Interviewer: The target is a glutaredoxin domain-containing protein: MIKVYTTEGCPWCTKAKTYLKTKGIVFQELNIEKDEKARDEMVRKSNQRGVPVLDIDGSIIIGFNKPAIDEAINL

The starting minibinder is: SNNYEDFMNASEEEQKKWLIKRAKEIDPRMAEVLEEAFRAMEDASDDDRRELILLALWLLQKYPNDPEKFEKKMKEYLKEKQ

Structure prediction before any mutation:
């Protein structure tokens, strides 16, 4: 399961989502401004409050980090 | 938990110092690899320098006891950016 934690109007969040879509990867988008449980979850997983955060099968990636994303999605 | 928040809010220079200090605490070879990577990317775009910092953070978490894998992944990244 892949989750992307976002806010509205976040340019790096848009880049991350676009990159995953280009790779054909299905993910759940969680808007932390609209979903307080998702925000608390993101903070617990990443130990910080900024977006984007990607959870790729338990691998937590802070920020838009293409090489880390590539490694996490490569089986 | 607040360690990464302070890191993410710090200046680029402070972030690099934090990463090198953290790497030295794990293995001096990892710190040397980071110093070399930062020098190699000194003139790169803002986006590429930011990506390097985020990658270094992630690799330190992913491979804390494998300095050879850390070095390999960092060198692969630098090669891709040439």
């Amino acid at each position: 399961m892949i989750k992307v934690y976002t806010t509205e109007g976040c340019p790096w969040c848009t880049k991350a989502k676009t990159y995953l879509k280009t790779k054909g990867i299905v993910f759940q988008e969680l808007n932390i401004e609209k979903d307080e449980k998702a925000r608390d979850e993101m903070v617990r997983k990443s130990n910080q409050r900024g977006v984007p955060v990607l959870d790729i099968d338990g691998s937590i990636i802070i920020g838009f980090n293409k090489p880390a994303i590539d490694e996490a999605i490569n089986l | 938990s607040n360690n990464y928040e302070d890191f993410m809010n710090a200046s680029e220079e402070e972030q690099k110092k934090w990463l090198i200090k953290r790497a030295k605490e794990i293995d001096p070879r990892m710190a040397e690899v980071l110093e070399e990577a930062f020098r190699a990317m000194e003139d790169a775009s803002d986006d590429d320098r930011r990506e390097l910092i985020l990658l270094a953070l992630w690799l330190l978490q992913k491979y804390p006891n494998d300095p050879e894998k850390f070095e390999k992944k960092m060198k692969e990244y630098l090669k891709e950016k040439q």

All structures and binding outcomes here are predicted, not measured. What do R50G and E51G do to the binder?

Designer: They are expected to reduce affinity sharply. Binder R50 rests against target W12, and E51 against target P67, but the mutant cannot be placed reliably. Glycines remove both side chains and may loosen helix 4. The starting sequence remains the working design.

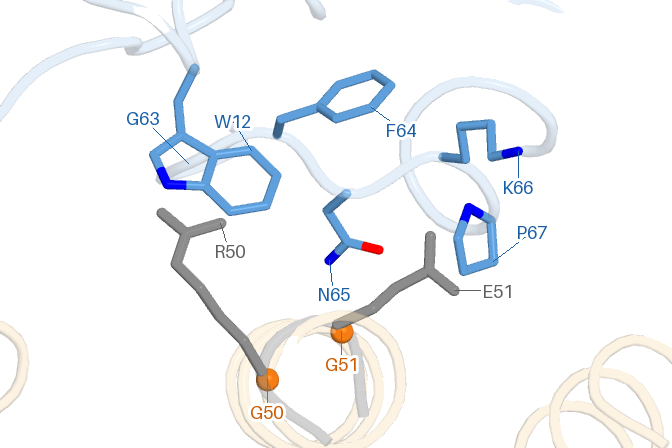
E51G and R50G are overlaid on the earlier pose near W12 and P67, with old side chains gray, new ones orange and target residues blue. Throughout, dashed lines are the polar contacts of just the one model drawn; the description keeps to bonds found in a majority of the models.

Interviewer: And S1L with W58S?

Designer: That is far inferior by the score, again with no dependable pose. Binder S1 only grazes target N47, whereas W58 covers target I61, A68 and E71. Serine probably leaves that largely nonpolar patch bare.

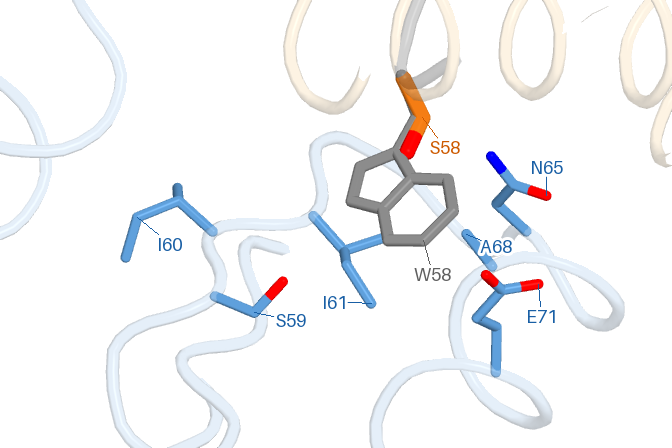
W58S is overlaid on the earlier pose near target I61, A68 and E71.

Interviewer: What about N2D and L55Y?

Designer: These are expected to enhance affinity, and the mutant becomes the working design. Binder Y55 keeps leucine's contact with target P67, reaches A68 and hydrogen-bonds to E71, plausibly helped by its longer, hydroxyl-tipped ring. Binder D2 still just brushes target N47, while E5 gains a hydrogen bond to the target's R49 backbone.

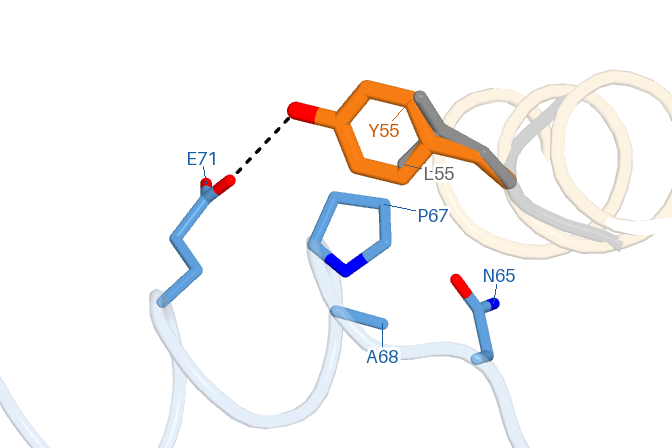
L55Y is shown with target P67, A68 and E71.

Interviewer: How do D47Y, R50I and K62N fare?

Designer: Much worse by the score. Binder Y47 touches target W12 and F64 but forfeits the salt bridge to K15. Binder I50 loses target W12, N62 scarcely reaches target S59, and Y63 loses its hydrogen bond to target E71. The added ring apparently cannot compensate.

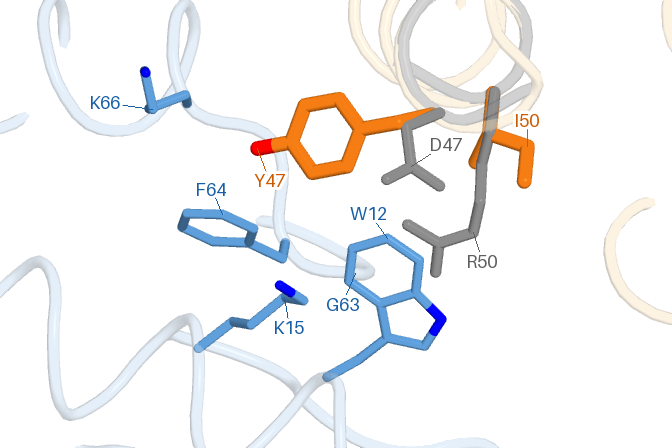
D47Y and R50I are shown with target W12, K15 and F64.

Interviewer: Suppose we take D2Y, Y4K and K73R.

Designer: Expected affinity falls steeply. Binder Y4 lies against target Q48 and I62, with a backbone hydrogen bond to N47; lysine merely skims N47. Binder Y2 makes no lasting contact, and R73 keeps the salt bridge to target E71, so I suspect the missing ring at position 4.

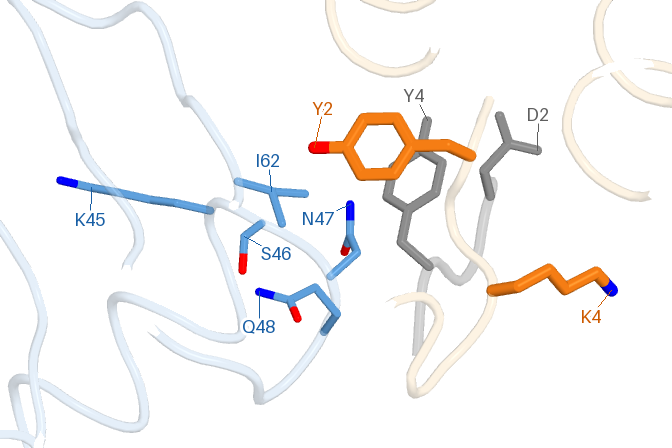
Y4K and D2Y are shown with target N47, Q48 and I62.

Interviewer: And E5G with Y55L?

Designer: The mutant is markedly inferior by the score. Binder G5 gives up glutamate's hydrogen bonds to target N47 and R49, while L55 retains P67 but loses A68 and E71. Both helices lose contacts, so either change could be responsible.

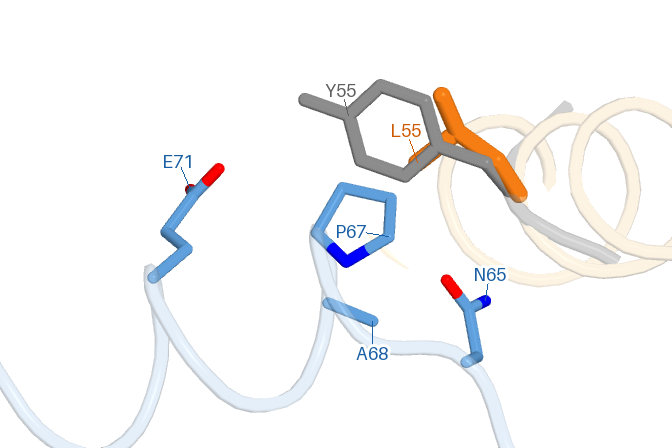
Y55L is shown with target P67, A68 and E71.

Interviewer: What follows from R50F, Y55R and W58F?

Designer: A large expected loss of affinity. The binder's former contacts span target W12, P67, A68, I61 and E71. With the new pose uncertain, I cannot say which change matters most.

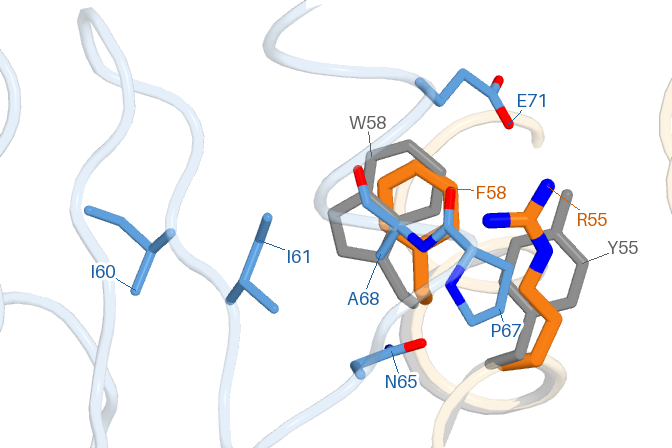
W58F and Y55R are overlaid on the earlier pose near target I61, P67 and E71.

Interviewer: How about E5W, R50Y and K73F?

Designer: They are expected to reduce affinity. Binder Y50 keeps target W12 and adds F64, including a hydrogen bond to its backbone. But W5 only grazes target N47, Q48 and R49, and F73 abandons the salt bridge to target E71. Binder K62 picks up that bridge, while Y55 loses its bond there. The losses seem to outweigh the gains.

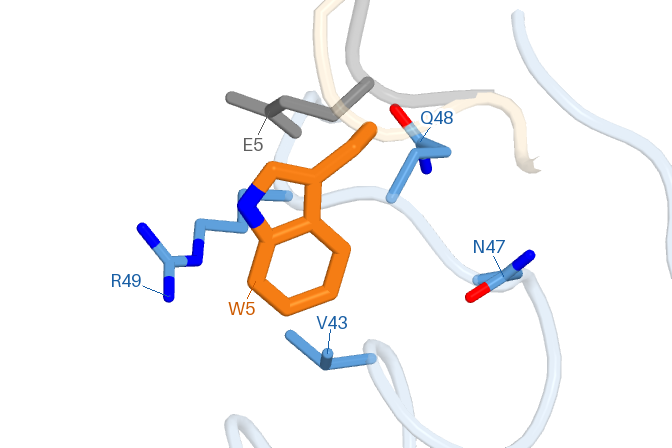
E5W is shown with target N47, Q48 and R49.

Interviewer: Now A23G, Y55W and W58Y?

Designer: This is superior by the score and becomes the working design. Binder W55 still covers target P67 and A68, though without tyrosine's hydrogen bond to E71. Binder Y58 now supplies that bond while preserving tryptophan's contacts. The swapped rings may fit better, although G23, away from the target, could also contribute.

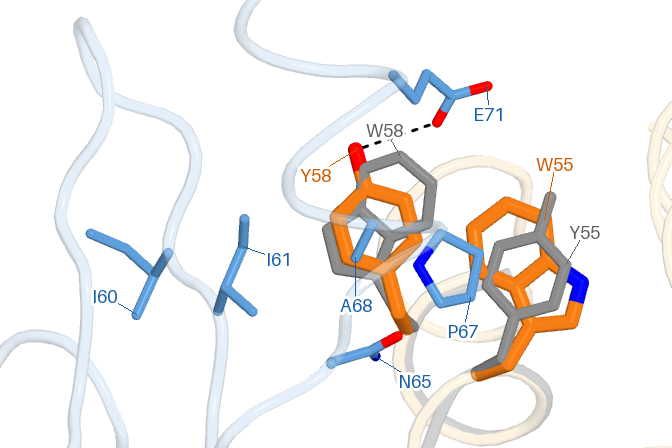
W58Y and Y55W are shown with target I61, P67, A68 and E71.

Interviewer: What happens with R50F and L54Q?

Designer: Expected affinity drops greatly, and no trustworthy pose emerges. Besides replacing arginine's contact with target W12, this removes binder L54, which nestles against target G63 and N65 with a backbone hydrogen bond to N65. Polar glutamine may suit that close fit poorly.

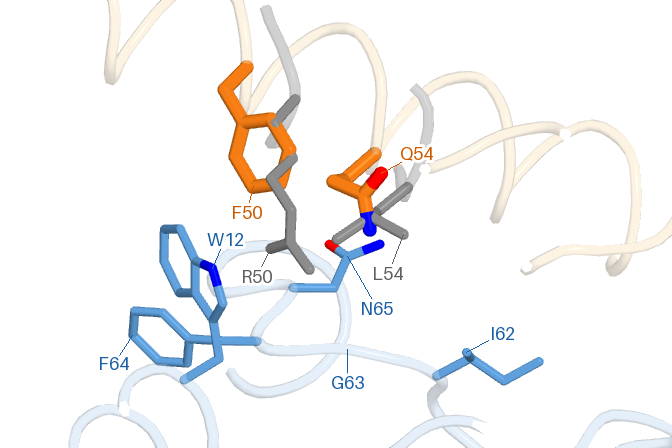
L54Q and R50F are shown with target W12, G63 and N65.

Interviewer: And L54M with K73F?

Designer: Far inferior by the score. Binder M54 keeps the hydrogen bond to target N65 but shifts from G63 toward I62, suggesting that shape matters as well as hydrophobicity. Binder F73 also loses the salt bridge to target E71, though K62 again forms one.

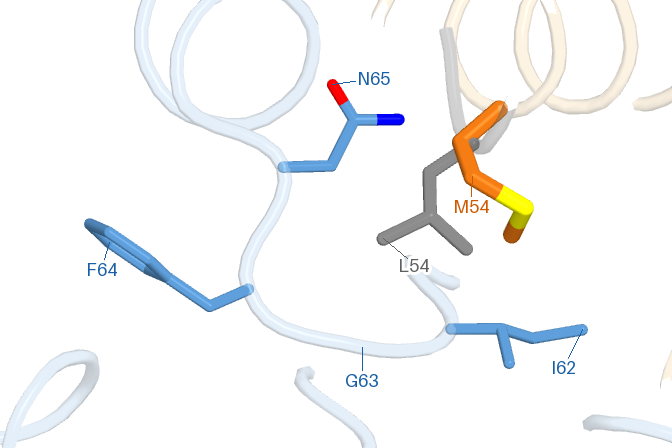
L54M is shown with target I62, G63 and N65.

Interviewer: What do Y4F, R50I and Y58F give?

Designer: They are expected to reduce affinity substantially. Binder F4 touches target N47 but loses the backbone bond, along with Q48 and I62. Binder I50 lets go of target W12, and F58 keeps its packing but has no hydroxyl for target E71. No single loss is isolated.

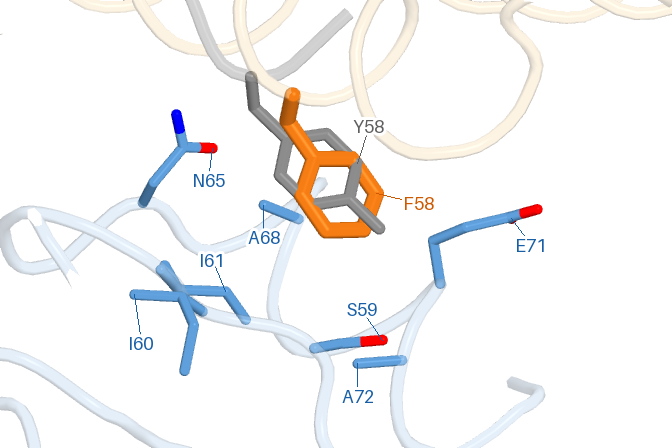
Y58F is shown with target I61, A68 and E71.

Interviewer: Then E51G and L54Y?

Designer: The score puts this far behind, and its placement is unreliable. Glycine removes the side chain that meets target P67, and tyrosine may be too bulky for leucine's place against target G63.

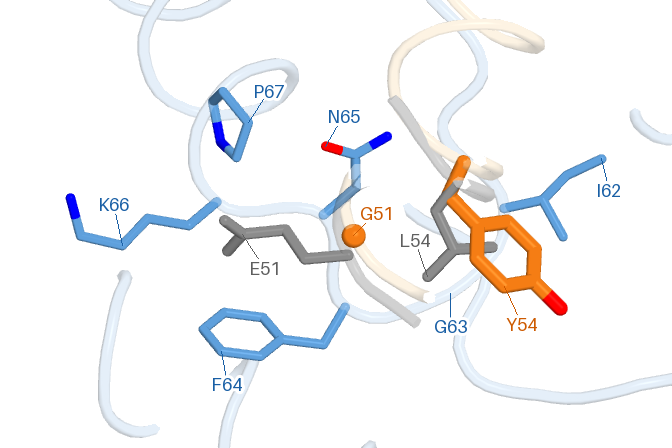
L54Y and E51G are shown with target G63, N65 and P67.

Interviewer: What about E32R, Q61R and M74I?

Designer: Affinity is expected to rise, so this becomes the working design. Where glutamine only skims the target, the longer binder R61 hydrogen-bonds to the backbone of target I60. That may explain the gain, but binder R32 and I74, which have no lasting target contact, could act through the fold. Meanwhile, binder Y58 loses its bond to target E71, and K81 approaches the similarly charged target K66.

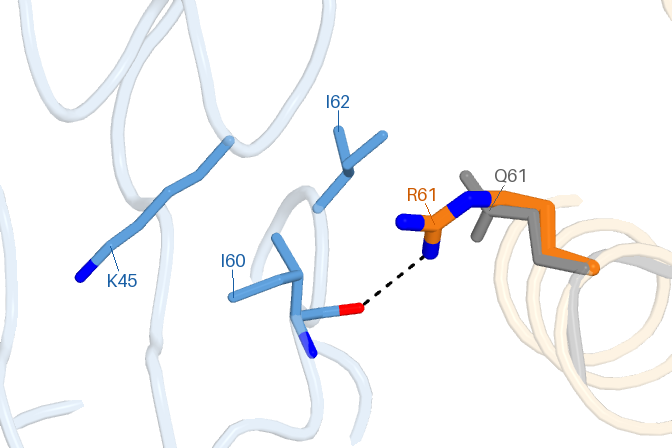
Q61R is shown with target I60 and I62.

Interviewer: How do L54F and L57F compare?

Designer: They are greatly inferior by the score. Binder F57 gains firmer contact with target I62, but F54, though still bonded to N65, leaves G63. Binder D47 also slips off target W12. The rings may keep helix 4 from settling closely.

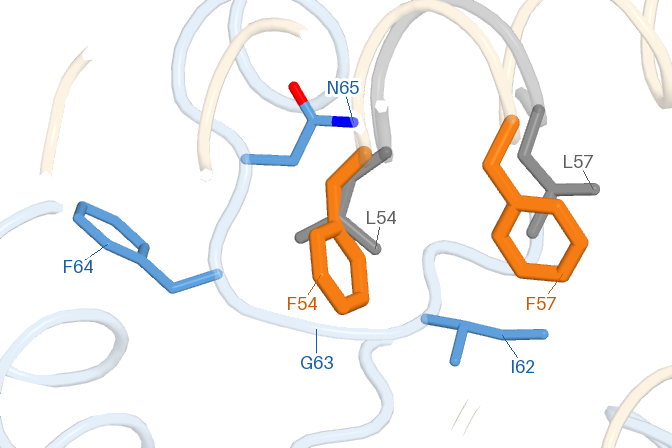
L54F and L57F are shown with target I62, G63 and N65.

Interviewer: And D2N, W55Y and Y58W?

Designer: Reversing those earlier changes is expected to reduce affinity. Binder N2 gains a backbone hydrogen bond to target N47, Y55 bonds to target E71, and W58 touches it too, although Y63 stops resting against it. These contacts don't readily explain the decline.

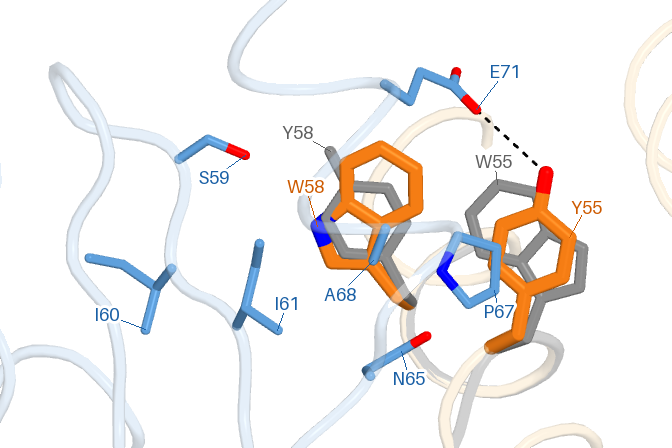
Y58W and W55Y are shown with target I61, P67, A68 and E71.

Interviewer: What of L54F, Y58F and Y77K?

Designer: The mutant trails badly by the score. Binder F54 touches target I62, G63 and N65, so lost G63 contact cannot explain every setback at that position. Binder F58 retains target I61 and A68, and K77 retains target P67. However, binder D47 loses target W12 and K15, and E5 loses target Q48, hinting at a subtly shifted fit.

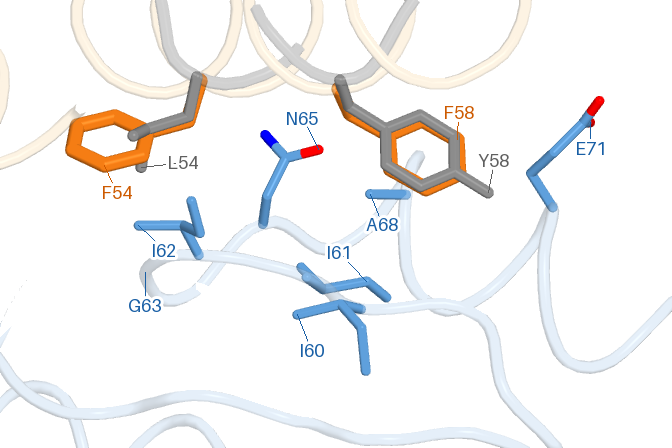
Y58F and L54F are shown with target I61, G63, N65 and A68.

Interviewer: Which design is best overall?

Designer: The working design carrying N2D, A23G, E32R, L55W, W58Y, Q61R and M74I. It is far superior to the start by the score, with a confidently predicted interface: SDNYEDFMNASEEEQKKWLIKRGKEIDPRMARVLEEAFRAMEDASDDDRRELILWALYLLRKYPNDPEKFEKKIKEYLKEKQ

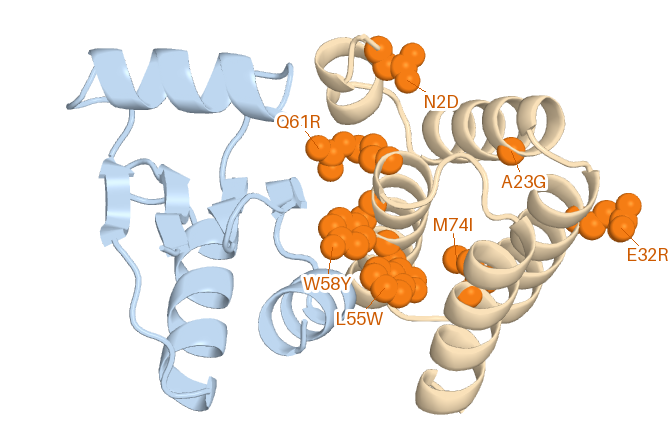
The final complex shows the target in pale blue and the binder in pale orange, with side chains that differ from the start as orange spheres.

Interviewer: What does this target want from a binder?

Designer: The predictions favor a helix 4 with leucine at binder position 54 against target G63 and N65, tryptophan at 55 over P67 and A68, and tyrosine at 58 over I61 and A68. Arginine at 61 reaches the target's I60 backbone. Binder D47 and R50 meet target W12, with D47's negative charge pairing with K15, and binder E51 lies against target P67.

On helix 1, they favor keeping binder Y4, E5 and M8 around target N47, Q48, R49 and I62. Target E71 suits hydrogen-bond donors and positive charge, supplied by binder Y63 and K73.

They argue against glycine or serine at these contacts, against giving up the salt bridges, and against replacing binder Y4, R50 or L54. Because the changes come in groups, each individual preference remains an inference.